Nanobody variants against a bacterial PIN domain-containing protein

Target, a bacterial PIN domain-containing protein: MSNKAIVLDANILIRAVLGTRVRELVMAHVHAVQFFAPDVAYTDARKYLPALLEKRGVASESAIAVLDSLVPLIQIVDAEIYGDAQAAALQRIGARDADDWPVLACAMAIGCPVWTEDADFFGTGVATWTTDRIQFYLN

Starting nanobody (both chains numbered sequentially): EVQLVESGGGLVQPGRSLTLSCAASGSNFSLQVMGWYRQAPGKQRELVAAIIGILTHEADSVKGRFTISRDNAKNSIYLQMNSLRPEDTALYYCARIQQTLGITIYWGQGTQVTVSS

Predicted structure:
Amino acid sequence: MSNKAIVLDANILIRAVLGTRVRELVMAHVHAVQFFAPDVAYTDARKYLPALLEKRGVASESAIAVLDSLVPLIQIVDAEIYGDAQAAALQRIGARDADDWPVLACAMAIGCPVWTEDADFFGTGVATWTTDRIQFYLN
Amino acid sequence: EVQLVESGGGLVQPGRSLTLSCAASGSNFSLQVMGWYRQAPGKQRELVAAIIGILTHEADSVKGRFTISRDNAKNSIYLQMNSLRPEDTALYYCARIQQTLGITIYWGQGTQVTVSS
Repeated sequence: MSNKAIVLDANILIRAVLGTRVRELVMAHVHAVQFFAPDVAYTDARKYLPALLEKRGVASESAIAVLDSLVPLIQIVDAEIYGDAQAAALQRIGARDADDWPVLACAMAIGCPVWTEDADFFGTGVATWTTDRIQFYLN
Repeated sequence: EVQLVESGGGLVQPGRSLTLSCAASGSNFSLQVMGWYRQAPGKQRELVAAIIGILTHEADSVKGRFTISRDNAKNSIYLQMNSLRPEDTALYYCARIQQTLGITIYWGQGTQVTVSS
């Protein structure tokens, strides 16, 4: 019985939409791994995708369709669930990037690692997995 | 209650093709995560392919040979299996995967695929 879980940051959500590697990893493990993201990470991903699509020359309709398809795979966590961990999260990451506290707080509240490419999460006391290494956790 | 009914298995020679079908009951079929899994004798059940919305994934061992697809009007998913090999011999299961407060998997009864000379 596996109850592995992991929290994705906004950049990983955007990569799942714009690339294939993150998306394939999520779909390959949907039967054994729970994927989470804080509500603000989803909001940020949805907010910034149109601008990113223009710079890449990618049709916004196909990327929005991909994002919409990912919603049933990634459980969005309301701030009321992770908000009690805000002070602790800010103490751990706030000096580096205070805007990262929701991702860290969400991972602390659930008791699971963070999936991110951002080095600011290193040393926060929460396990951190980059995309090229995350297979060692997911398997 | 979710019901999944597979069909299309059989005995085939190496190099041939088969199409598996799975008819699903229940509402919101187009929003469901569906997949094909297989289990060979003495082995663990493994993912073959998954589909959600427009997104598809095929396992590395079958990529390029197997293709998953969906027909929302028929509430069905399909697995097109080309260039079949003896190692593809297995009981193939249709699955619906639900990630709500944990992971729940609804399995079909399975359909046997045997690839033999």

All structures and effects reported here came from comparing computational predictions, and none was measured.

Step 1. The replacement I54S, in CDR2 of the binder, made the modelled interaction weaker than that of the starting design, which remained the baseline. Ile54 had rested against Ala65 and Val66 on a target helix. The variant could not be placed reliably on the target, but a small polar serine was probably a poor partner for these nonpolar side chains.

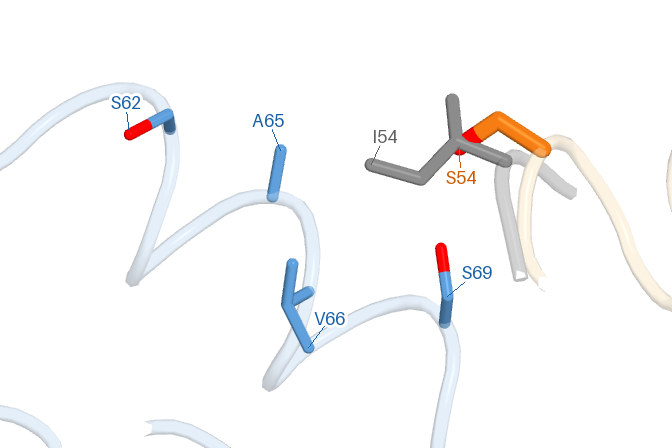
The I54S site, with the old side chain in gray, the new one in orange and target residues Ser62, Ala65, Val66 and Ser69 in blue. Here and below, any dashes link polar atoms that lie close in one sampled model; the text counts only contacts that most of the models share.

Step 2. With V33T in CDR1, the modelled interaction weakened, and valine was retained. Binder Val33 had touched target Val30 and Leu73, whereas the variant had no dependable binding geometry. Threonine is close to valine in shape, so the likely cost was a hydroxyl in place of a methyl group at a hydrophobic site.

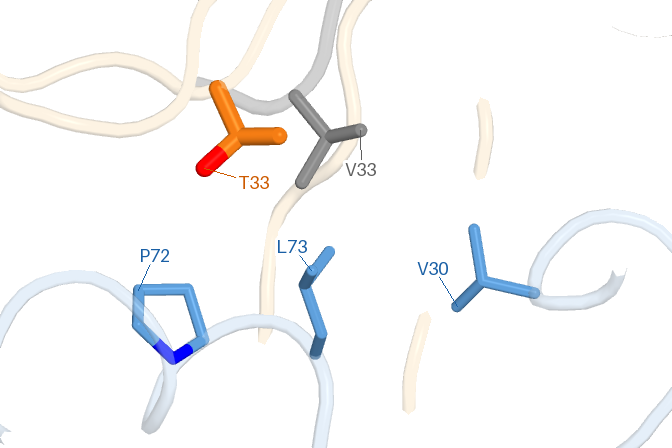
V33T beside target Val30, Pro72 and Leu73.

Step 3. Two CDR3 replacements, I97W and I103S, together weakened the modelled interaction and were dropped. Binder Ile97 had contacted target Val30 and His31, while Ile103 had lain along the target stretch from His31 to Gln34. The variant's placement was uncertain. Crowding by tryptophan, loss of nonpolar surface with serine, or both could have been responsible.

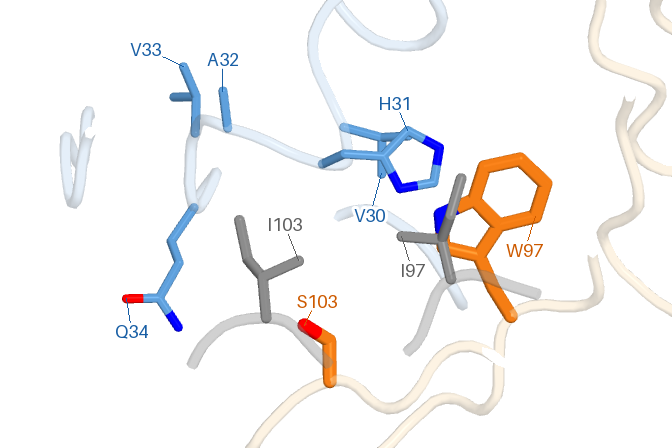
I97W and I103S with the target segment from Val30 to Gln34.

Step 4. L55G in CDR2 gave a weaker modelled interaction, leaving the baseline unchanged. Binder Leu55 had bridged two helical segments of the target, meeting Arg23 and Met27 on one and Val66, Ser69 and Leu70 on the other. No trustworthy arrangement emerged for the variant. Glycine has no side chain to fill this space and may also have loosened the loop.

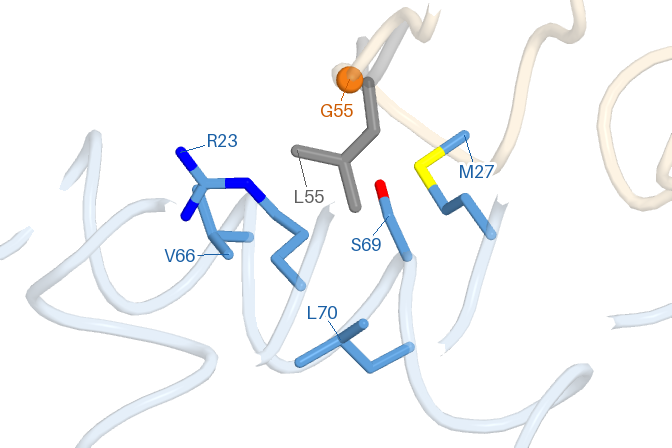
L55G, superimposed on the baseline pose, with target Arg23, Met27, Val66, Ser69 and Leu70.

Step 5. After I52G, also in CDR2, the modelled interaction was weaker, and the replacement was discarded. Binder Ile52 had covered a hydrophobic patch formed by target Met27, Pro72 and Leu73. The variant's contacts could not be assigned with confidence, but the result suggested that this patch favored a nonpolar side chain opposite it.

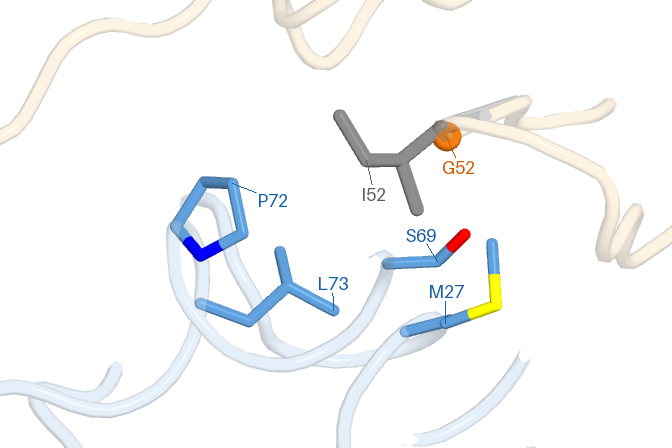
I52G, overlaid on the baseline pose, with target Met27, Ser69, Pro72 and Leu73.

Step 6. Combining G53S and H57Y in CDR2 made the modelled interaction much stronger, and both entered the baseline. Binder Gly53 had only grazed target Ser69, whereas Ser53 sat against it and formed a hydrogen bond. Tyr57 kept the histidine's contacts with target Met27 and Ala28 and also reached Glu24, plausibly because its larger ring covered more of the helix. The gain could not be assigned to either replacement alone.

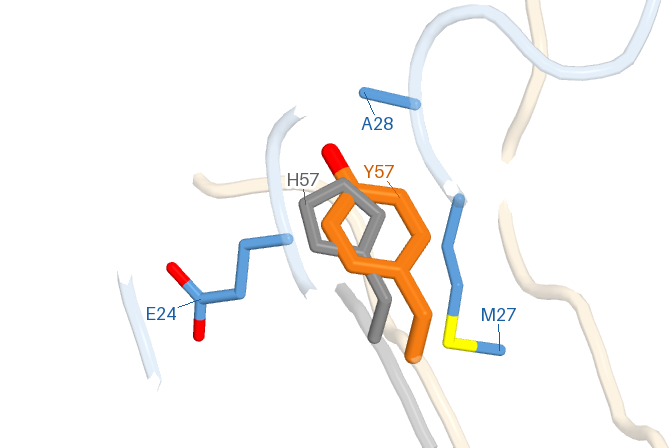
H57Y next to target Glu24, Met27 and Ala28.

Step 7. V33I in CDR1 strengthened the modelled interaction and was carried forward. Binder Ile33 met the same target residues as valine had, Val30 and Leu73. Its extra carbon probably filled this hydrophobic site more completely, a reading consistent with the loss seen for polar threonine in step 2.

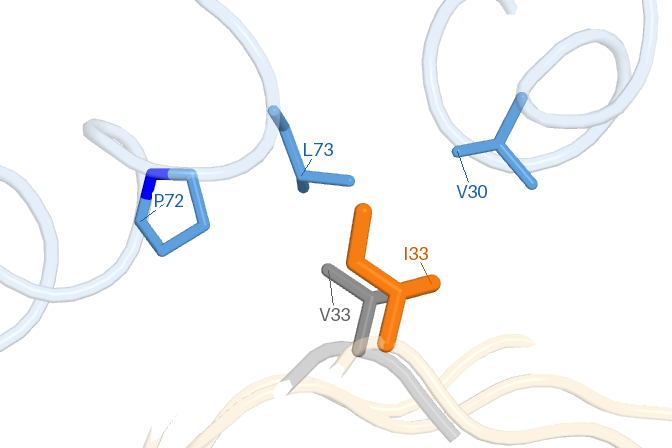
V33I with target Val30, Pro72 and Leu73.

Step 8. The CDR2 replacement S53V left the modelled interaction essentially unchanged, so serine stayed in the baseline. Binder Val53 still touched target Ser69 but lacked the hydrogen bond. Either that bond contributed little, or the added nonpolar surface of valine made up for it.

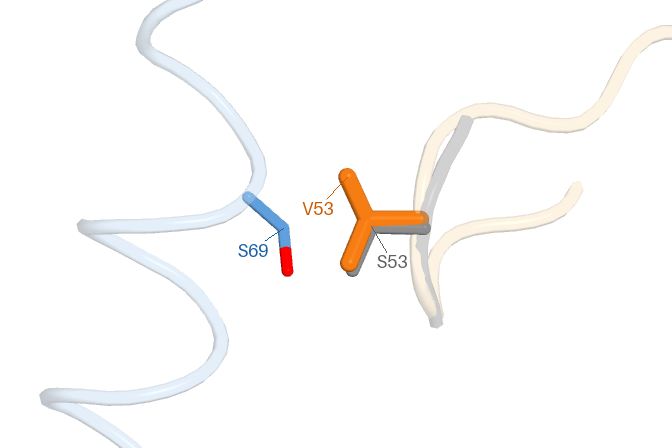
S53V opposite target Ser69.

Step 9. When I51Q in CDR2 was paired with I97V in CDR3, the modelled interaction became weaker, and neither was kept. Binder position 51 only brushed target Met27 before and after. Ile97 had contacted target Val30 in this baseline, and Val97 touched both Val30 and His31. Elsewhere, binder Ile33 lost contact with Val30, and target His31 lost its hydrogen bond to framework Tyr37 and its contact with framework Leu47. These indirect losses may have accounted for the result, but could not be traced to one replacement.

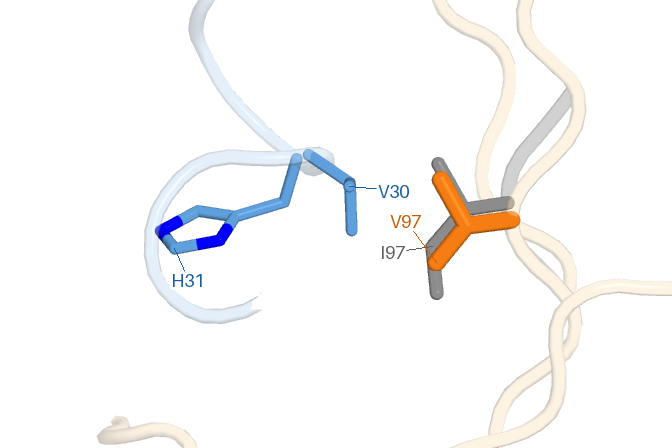
I97V beside target Val30 and His31.

Step 10. L55Y in CDR2 weakened the modelled interaction sharply and was rejected. Binder Tyr55 retained the contacts with target Arg23, Met27, Val66 and Ser69 but not with Leu70. Neighboring Ile54 came away from target Ala65 and Val66, and binder Leu47 from target His31. The long, flat side chain apparently could not settle where leucine had, and may have displaced the loop.

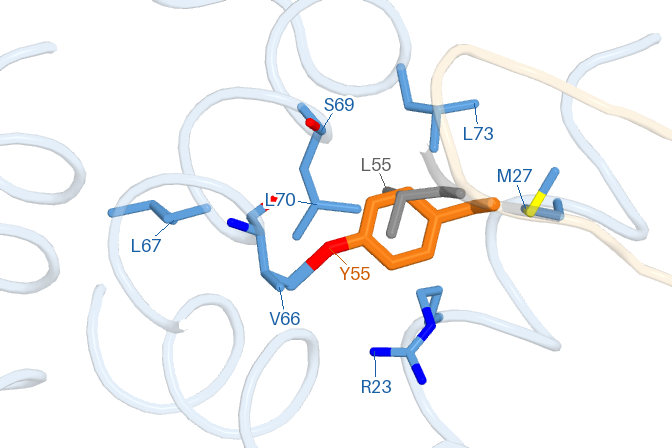
L55Y among target residues including Arg23, Met27, Val66, Ser69 and Leu70.

Step 11. At the same position, L55N produced a much weaker modelled interaction, and leucine was kept. Binder Asn55 touched target Arg23 and Met27 and formed a hydrogen bond with Ser69, but no longer reached Val66 or Leu70. The hydrogen bonds from binder Ser53 to Ser69 and from binder Tyr37 to target His31 disappeared, as did the contact of Leu47 with His31. Asparagine is near leucine in size, so its polarity was the more likely problem.

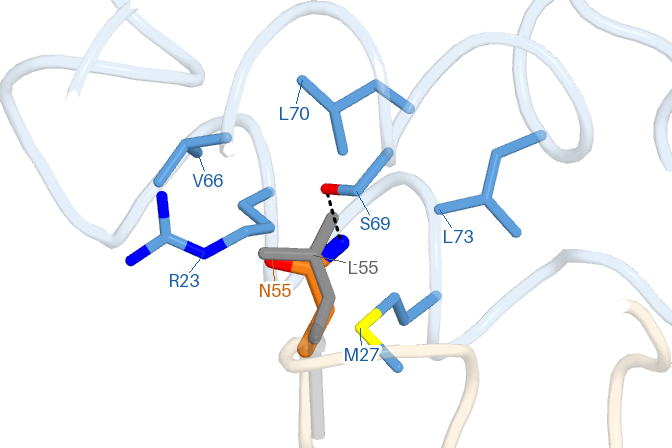
L55N with target Arg23, Met27, Val66, Ser69 and Leu70.

Step 12. The CDR2 pair A50G and L55W greatly weakened the modelled interaction and was not adopted. Binder position 50 made only marginal contact with target Met27 in either form. Trp55 lay against target Arg23, Val66 and Leu70 and hydrogen-bonded to Ser69, but lost Met27. Binder Ile97 gained a contact with target His31, while Leu47 lost its own, and the Tyr37 and Ser53 hydrogen bonds were again absent. Excess bulk at position 55 would agree with step 10, although A50G may have contributed.

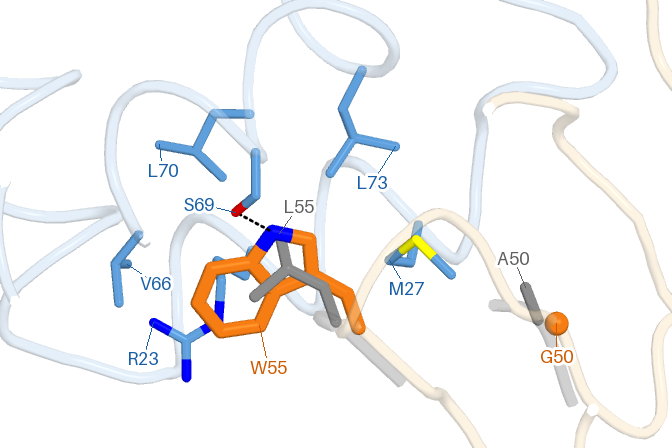
A50G and L55W, shown with target Arg23, Met27, Val66, Ser69 and Leu70.

Step 13. With L55I, the modelled interaction stayed about the same, and the baseline kept leucine. Binder Ile55 reproduced the contacts with target Arg23, Met27, Val66, Ser69 and Leu70. Elsewhere, binder Ile52 picked up target Met27, and Ile33 parted from target Val30. The site appeared to accept either branching pattern, provided that the side chain was aliphatic and of this size.

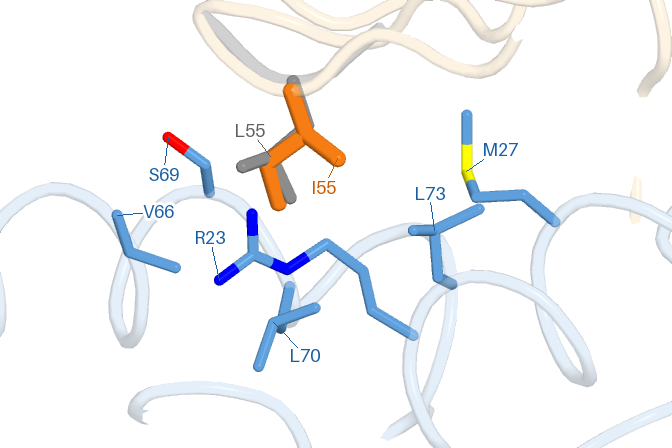
L55I amid target Arg23, Met27, Val66, Ser69 and Leu70.

Step 14. Y57I in CDR2 made the modelled interaction far weaker, so tyrosine remained. Binder Ile57 still contacted target Glu24 and Met27 but not Ala28. Binder Tyr37 lost its hydrogen bond to target His31, Leu47 its contact with His31, and Ile54 its contact with target Val66. New contacts from binder Ile97 to His31 and from Gln99 to target Val30 did not compensate. The broad tyrosine ring probably spanned this helix face in a way that the shorter isoleucine could not.

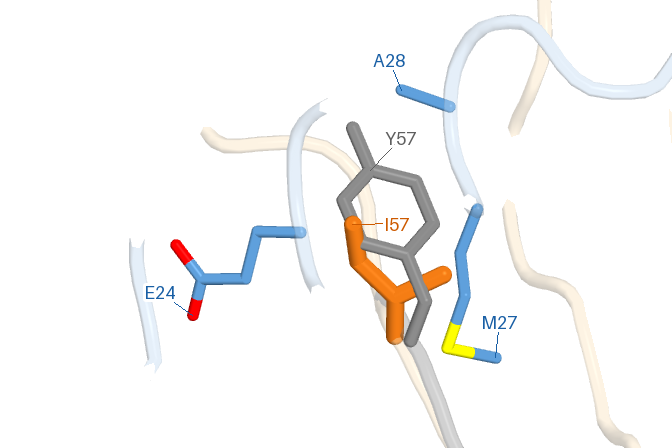
Y57I alongside target Glu24, Met27 and Ala28.

Step 15. Introducing Q99Y and I103Y in CDR3 led to a much weaker modelled interaction, and both were set aside. Binder Gln99 had hydrogen-bonded to the backbone of target Val30 and Val33 and to target Gln75, while Ile103 had covered target His31 through Gln34. The predicted complex was too uncertain to show what the tyrosines did. Tyrosine cannot reproduce the donor and acceptor geometry of an amide, and either ring might have caused crowding, but the two effects were not separated.

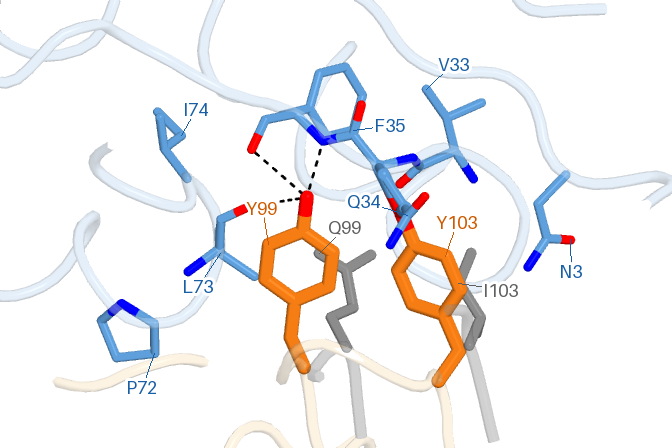
Q99Y and I103Y with target residues including Asn3, Val33, Gln34, Pro72 and Leu73.

Step 16. The single CDR3 replacement I97Y weakened the modelled interaction severely and was not retained. Binder Ile97 had leaned on target Val30, and the variant found no convincing position on the target. There was probably too little room for an aromatic ring, which would also fit the result for the tryptophan-containing pair in step 3.

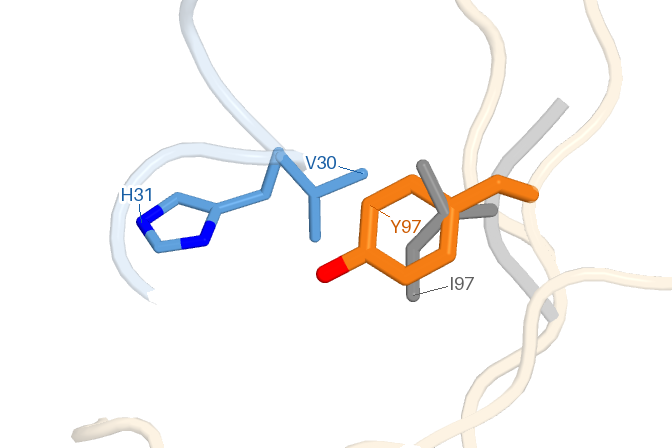
I97Y, placed on the baseline pose, with target Val30 and His31.

Step 17. I52V in CDR2 yielded a stronger modelled interaction and joined the baseline. Binder Val52 kept the isoleucine's contacts with target Pro72 and Leu73, and binder Ile33 now reached Pro72 as well. Removing one carbon may have let Ile33 settle closer while preserving the nonpolar cover that glycine had lacked in step 5.

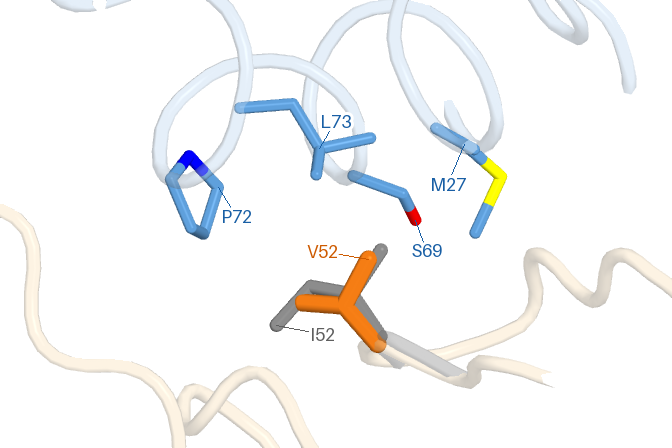
I52V near target Met27, Ser69, Pro72 and Leu73.

The best design overall carried V33I, I52V, G53S and H57Y. Its interface was predicted with confidence, and its modelled interaction was much stronger than that of the starting nanobody.

Final nanobody: EVQLVESGGGLVQPGRSLTLSCAASGSNFSLQIMGWYRQAPGKQRELVAAIVSILTYEADSVKGRFTISRDNAKNSIYLQMNSLRPEDTALYYCARIQQTLGITIYWGQGTQVTVSS

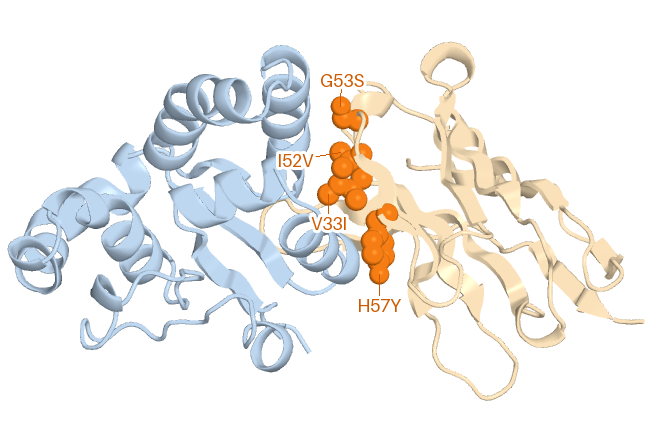
The final complex, with the target in pale blue, the binder in pale orange and the side chains changed by V33I, I52V, G53S and H57Y as orange spheres.

Against this target, the predictions favored closely fitted aliphatic side chains over the helical surface. These were leucine or isoleucine at binder position 55, between target Met27, Val66 and Leu70, and isoleucine at 54, against Ala65 and Val66. Around target Pro72 and Leu73, the preferred binder pairing was Ile33 with Val52. Tyrosine was favored at position 57, across target Glu24, Met27 and Ala28, whereas position 53 accepted serine or valine opposite target Ser69.

In the final model, the target loop and strand from Val30 to Gln34 were covered by binder Ile97, Ile103 and Ile105, with Gln99 supplying hydrogen bonds to the target backbone and to Gln75. The framework added a hydrogen bond from Tyr37 to target His31, a salt bridge from Lys63 to target Glu24 and a contact from Leu47 to target Ala28. Of these binder residues, only Ile97 was replaced on its own, so the individual importance of the others remained open.

The predictions argued against glycine at binder position 52 or 55, small polar side chains at 33, 54 or 55, aromatic rings at 55 or 97, and isoleucine in place of the ring at 57. They favored keeping well-fitted nonpolar contacts over trading them for a new hydrogen bond to target Ser69.